Designing a Minibinder for 7,8-Dihydroneopterin Aldolase

The target is a 7,8-dihydroneopterin aldolase from green plants, an enzyme of folate biosynthesis.

Target sequence: MEDIEIMKGDKLILRGLRFHGFHGVKKEERTLGQKFVVDVDAWMDLRKAGKTDLLADTISYTAIYRIVKEIMEGPPHNLLESVAELIASTTLTKYPQISAVRVKVGKPHVAVEGSLDYLGIEILRHRSVDAPNC

The starting binder is a helical protein of 81 residues: GSETYEKYRRVARSILRRLGVSVDEDEFDRQFDLVEENLEPTPDTAWWAFRNLVWLSEDYDGDPDEALAEVKDEFIERVSQ

Modelled complex:
């Protein structure tokens, strides 16, 4: 599946998911924690749910929110890349109907050593038809 | 010393009051106790604690990120004096 088609297709959208977490390598990050903000896009065909009006024909945003919450509030990771990868891979593994996931994880607060307004990463992951189901 | 720790708390309370940020007193103490007991108390660690308090405020009607951006330089300057 090409990225252009995914960007134009149906998707579930979660924006501005906020958590207090301890991810990072700095002592302050591990001890005091900080705010993290997560966005998720999950691509899946929504036409059936749009016609049937049945929850069974879609995936609730609460289900995706819980995956994000468990990871963000779970054991700390050193890197935002690792956190985002786990969110994406867990979502794809749990919900076969989702063909791709975009995850943005950021720290909206300025880092102490630099003059930054925002620090974050964004990844896009596609379901592989040949990958083992893990 | 205790004079540095009291300065950090005094500066934090002064700026929180000016912003109109309502803070749970137990959470205020928990954050600054961590700075004093588990970290080196510096302007940077004090800023981390202050930032968390603004972020965790339940009743603040403004944008916490904008508030933090507006006061960061003042906070650092005052706790460094």

The site on the target includes a short helix carrying K27, E28, E29, T31 and L32, which leads through G33 into the strand residues Q34 and K35. Alongside lie the strand residues R18, F19 and H20 and a loop running from H109 to D117. All structures and outcomes here are computed predictions, not binding measurements.

At the start, binder residues L34, V35 and L39 gather around target L32, and N38 hydrogen-bonds to the backbone of target K27. The binder's third helix lays D44, W48, R51, N52 and W55 across the site. Each design is compared with the baseline, the best design so far, and every swap is in the binder.

The first design, L39->Y, gives a large predicted loss. L39 sits in a binder loop, nestled against target K27, E28, T31 and L32. With tyrosine, the binder can no longer be placed reliably on the target. A rigid ring tipped with a hydroxyl is probably too large for the space that leucine fills.

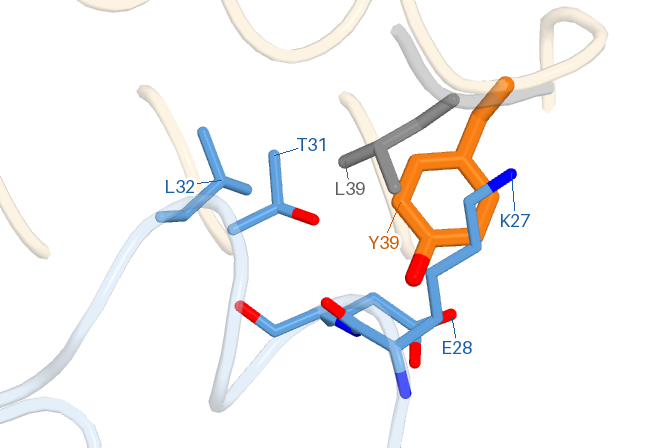
L39->Y laid onto the earlier design's pose near target K27, E28, T31 and L32, with the old side chain in gray, the new one in orange and target residues in blue. These views use one predicted model apiece and draw its polar contacts as dashes; some don't hold up in repeat predictions, and the text doesn't count them.

R51->D + N52->H is computed to be strongly unfavorable. In the third helix, R51 touches target H109 and hydrogen-bonds to the backbone of V110, while N52 rests against target H20 and bonds to the backbones of L32 and G33. The variant has no dependable binding mode. Aspartate lacks arginine's reach and donor groups, and histidine may not reproduce the geometry of asparagine's amide, so either swap could be responsible.

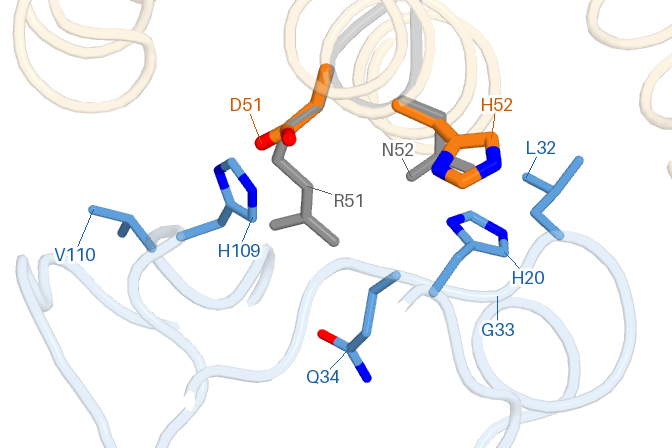
R51->D + N52->H laid onto the earlier design's pose, with target H20, L32, G33, Q34, H109 and V110.

W48->L brings a predicted gain. The tryptophan, also in the third helix, spreads across target E28, E29, L32, Q34 and V112. Leucine keeps to E28 and L32, and binder W55 now reaches target Q34. The smaller side chain may let the helix settle more comfortably while still covering the nonpolar L32, so touching more residues need not mean fitting better. This design becomes the baseline.

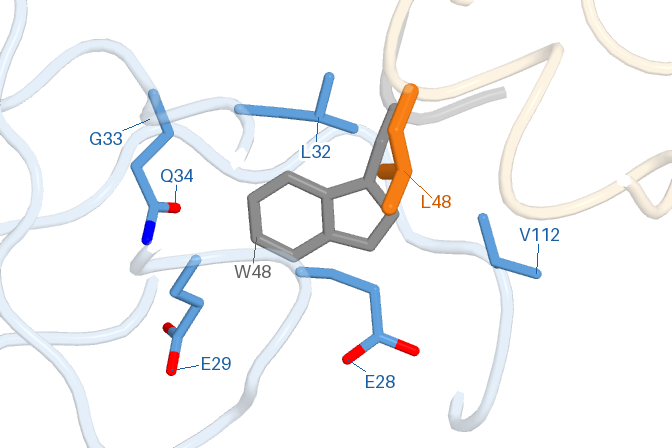
W48->L among target E28, E29, L32, G33, Q34 and V112.

With L34->S + W55->K, the predicted loss is large. L34, in the second helix, lies against target T31 and L32, and W55 against target Q34 and K35. Neither contact can be followed in the variant, whose placement is uncertain. Serine gives up nonpolar surface, and lysine replaces a broad ring with a positive charge near target K35. Both are plausible causes.

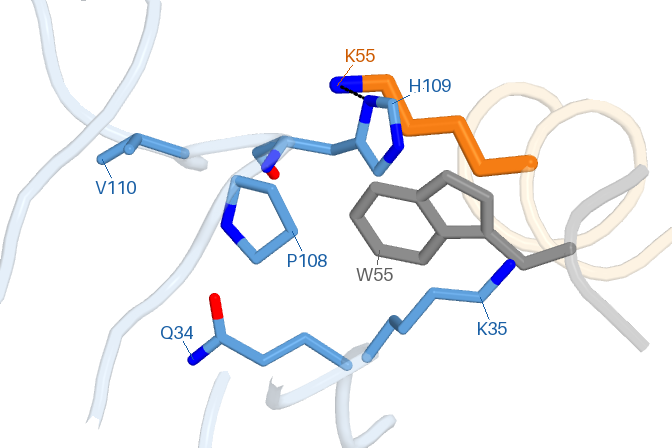
W55->K near target Q34, K35, P108, H109 and V110.

L48->A is computed to be highly unfavorable. Leucine covers target E28 and L32, whereas the alanine variant finds no convincing position on the target. A methyl group probably leaves a gap over L32. Among the three side chains tried at position 48, the predictions favor the middle size.

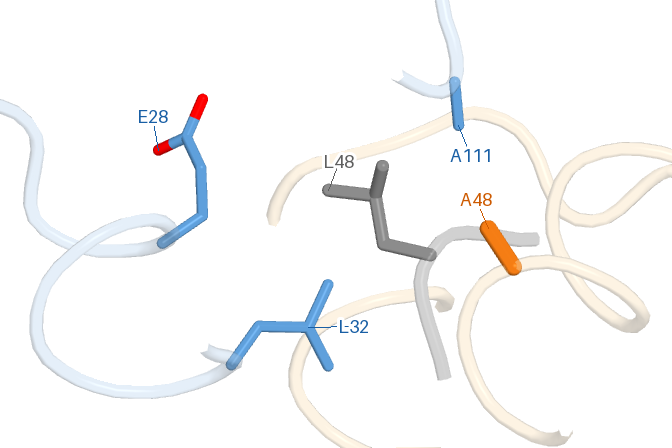
L48->A with target E28, L32 and A111.

Q31->R + D44->A + L56->I produces a large predicted loss. In the baseline, binder Q31 grazes target L32, D44 has no persistent partner, and L56 leans on target H20. The variant's docking is too uncertain to interpret. Arginine adds length and charge, and isoleucine moves a branch next to the helix backbone, but the contacts do not show which swap matters.

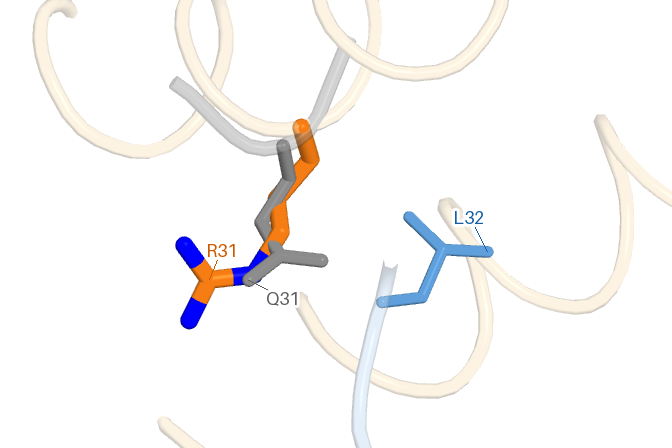
Q31->R beside target L32.

For L34->I + A69->F + K72->T, the result is a predicted loss. I34 touches target T31 and L32 just as leucine does. In the binder's fourth helix, F69 and T72 reach target G114 and V112, where the old residues had no lasting contact, while binder L39 loses touch with target T31. The additions along the target loop may come at the expense of the fit against the target helix.

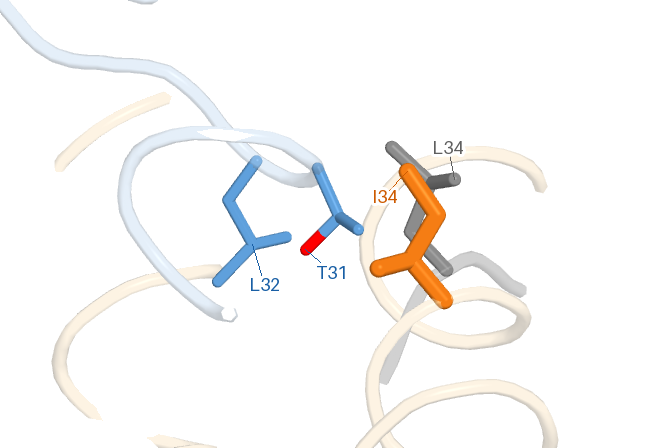
L34->I next to target T31 and L32.

The design W55->Y + D65->N + L68->Y is computed to be very unfavorable. W55 lies against target Q34 and K35, and D65, in the fourth helix, forms a salt bridge with that same lysine. L68 has no regular partner. No trustworthy complex emerges for the variant. A smaller ring at 55 and a neutral amide at 65 could both loosen the hold on K35, although the added bulk at 68 cannot be excluded.

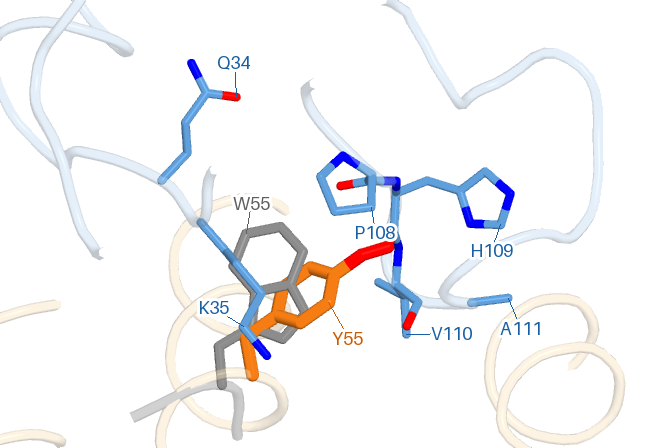
W55->Y near target Q34, K35 and P108 through A111.

N38->H + R51->A yields a predicted gain. H38 preserves the backbone hydrogen bond to target K27, a kind of bond that depends little on the side chain. R51, which in this baseline bonds to the backbone of target G33, gives way to an alanine resting against target H109. Binder D44 and W47 now meet target A111 and binder T45 meets target E28, while W55 leaves target Q34. Removing the long arginine may let the third helix draw closer, though the two swaps are not tested separately. Both join L48 in the baseline.

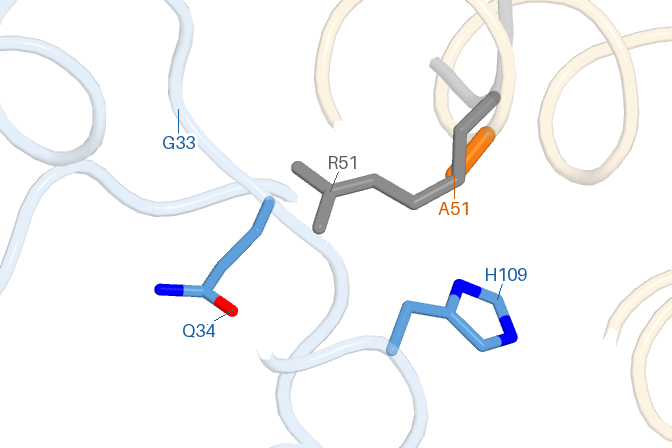
R51->A with target G33, Q34 and H109.

A large predicted loss follows L39->F + D65->E. L39 fits against target K27, E28, T31 and L32, and D65 now pairs its salt bridge to target K35 with a hydrogen bond to H109. The variant cannot be positioned with confidence. Phenylalanine echoes the tyrosine result, suggesting that the ring itself is the difficulty at 39. Glutamate keeps the charge at 65, but its extra length may also disturb the pairing.

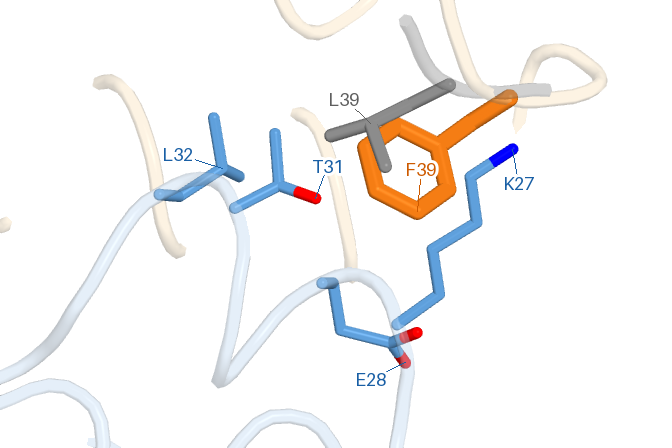
L39->F against target K27, E28, T31 and L32.

L39->S + D44->E is computed to be unfavorable. Serine holds none of leucine's contacts with the target helix. Binder V35 also parts from target L32, and H38 trades its backbone bond to target K27 for simple contact. E44 still touches target A111, and the close approach of like charges between D44 and target E28 disappears. Any relief there seems outweighed by the loss of a leucine that helps seat its neighbors.

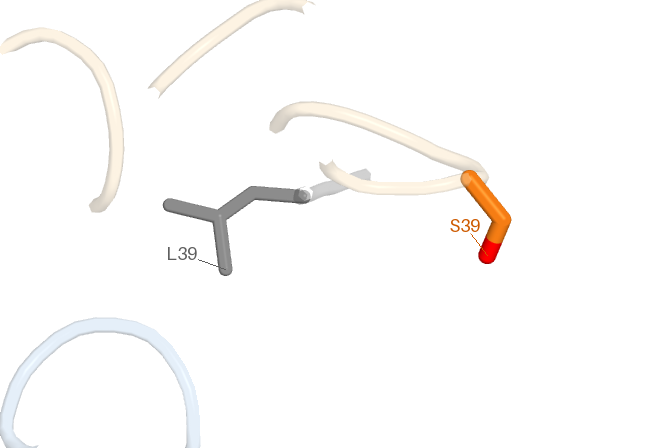
L39->S with the old binder laid onto the new pose, where no target residue is close enough to be drawn.

For A51->L + W55->E + L56->I, the predicted loss is severe. A51 sits against target H109, W55 now spans target F19, H20, K35 and H109, and L56 adjoins target H20. The variant has no well-defined placement. Glutamate might pair with K35, but it cannot cover that partly aromatic surface as tryptophan does. Crowding at 51 or the altered branching at 56 may contribute too.

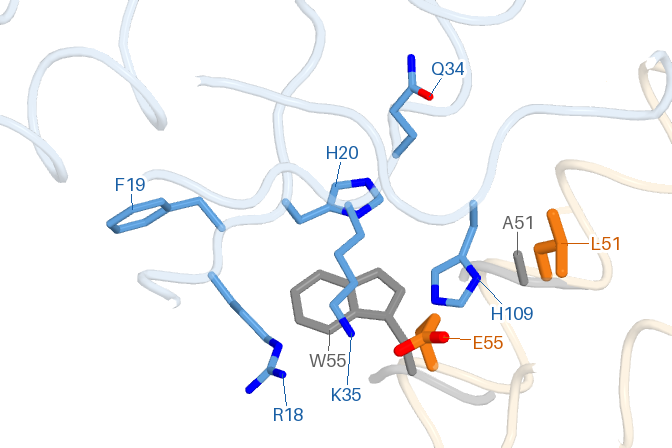
A51->L + W55->E near target R18, F19, H20, Q34, K35 and H109.

I15->F + D44->A + D73->N is computed to be favorable. Position 15, in the first helix, makes no sustained target contact with either side chain, and N73, in the fourth, only brushes target G114 and S115. The clearest change is at 44, where an aspartate close to the like-charged target E28 becomes an alanine that lies against it, while binder T45 loses that contact. Relief of repulsion is a reasonable inference, though it is not isolated. D44->A also appeared in an earlier large loss, which may therefore reflect its companion swaps or the different baseline. All three swaps are carried forward.

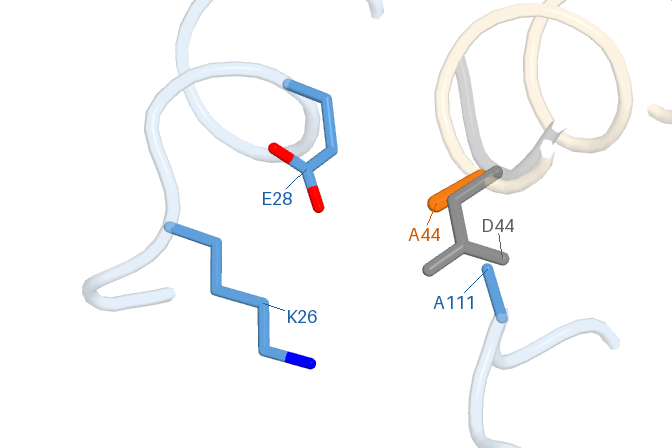
D44->A with target K26, E28 and A111.

A44->W leaves the prediction essentially unchanged. Tryptophan exchanges alanine's contact with target E28 for contacts with A111, V112 and E113. Binder D65 adds contact with target K35, but K72 loses a hydrogen bond to the backbone of target V112. Position 44 appears to have room for bulk without profiting from it, and the baseline keeps alanine.

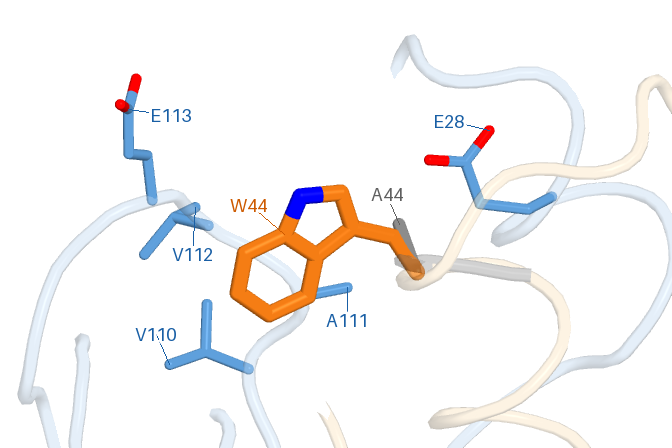
A44->W near target E28 and V110 through E113.

S2->R + L39->P + W47->F leads to a large predicted loss. Position 2 stays clear of the target. Of leucine's partners, proline retains only target K27. Binder V35 loses target L32, and H38 touches target K27 and E28 but forfeits its backbone bond. W47 hydrogen-bonds to the backbone of target H109 and lies against A111, whereas phenylalanine, lacking the ring NH, merely skims H109. Binder K72 also loses its bond to target V112. The grip seems to weaken on both the target helix and the target loop.

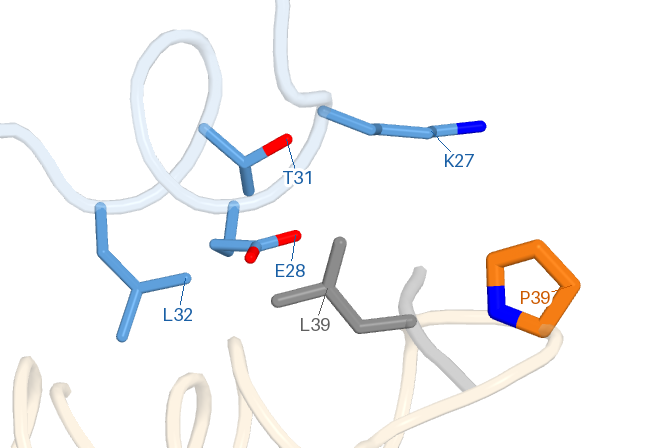
L39->P with target K27, E28, T31 and L32.

On its own, K72->L is a predicted loss. In this baseline the lysine reaches from the fourth helix to hydrogen-bond with the backbones of target V110 and V112. Leucine cannot donate such bonds and makes only glancing contact with target L116. Although this loop has nonpolar side chains, what it offers position 72 appears to be backbone carbonyls.

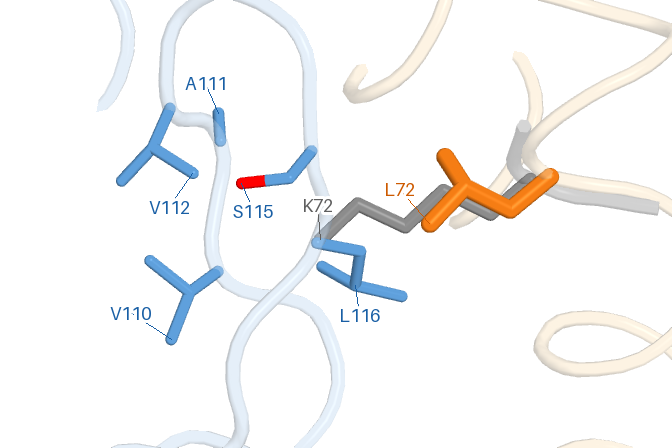
K72->L beside target V110, A111, V112, S115 and L116.

L39->I is computed to be unfavorable. Isoleucine touches the same target residues as leucine, K27, E28, T31 and L32, so the contacts do not explain the difference. Branching nearer the backbone may suit the binder loop or the local space less well.

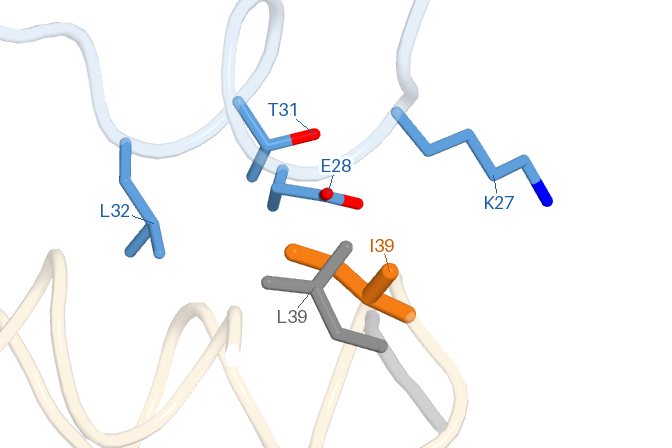
L39->I against target K27, E28, T31 and L32.

The best design overall carries I15->F + N38->H + D44->A + W48->L + R51->A + D73->N. It represents a large predicted gain over the start, and its interface is modelled with confidence.

Final sequence: GSETYEKYRRVARSFLRRLGVSVDEDEFDRQFDLVEEHLEPTPATAWLAFANLVWLSEDYDGDPDEALAEVKNEFIERVSQ

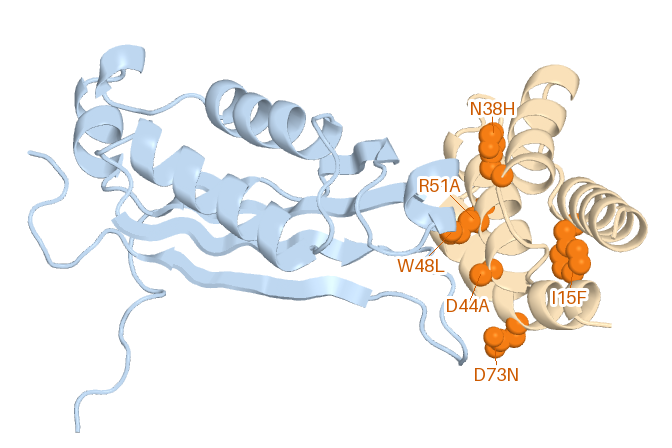
The final complex, with the target in pale blue, the binder in pale orange and the side chains that differ from the start as orange spheres.

Against the target helix, the predictions favor medium-sized aliphatic side chains. Binder L34, V35 and L39 surround target L32, with L48 alongside against target E28, E29 and A111 and the backbone bond from position 38 to target K27 at the edge. Single swaps give the firmest evidence: leucine is preferred to tyrosine or isoleucine at 39, and to tryptophan or alanine at 48.

Across the middle of the site, the favored design has a small alanine at 51 against target H109, N52 bonding to the backbones of target L32 and G33, a broad W55 over target F19, H20, K35 and H109, and L56 beside target H20. The negative D65 pairs with target K35 and H109, and L68 also touches H109. These preferences are less certain, since they rest on combined swaps. Along the target loop, the predictions favor hydrogen-bond donors that reach the backbone, namely W47 for H109 and K72 for V110 and V112.

The changes to avoid are any of the tested replacements for L39, a very small residue at 48 and a nonpolar one at 72, and probably also the removal of tryptophan at 47 or 55 and a negative charge at 44 near target E28. Throughout, the predictions reward side chains of fitting size and chemistry more than they reward extra contacts.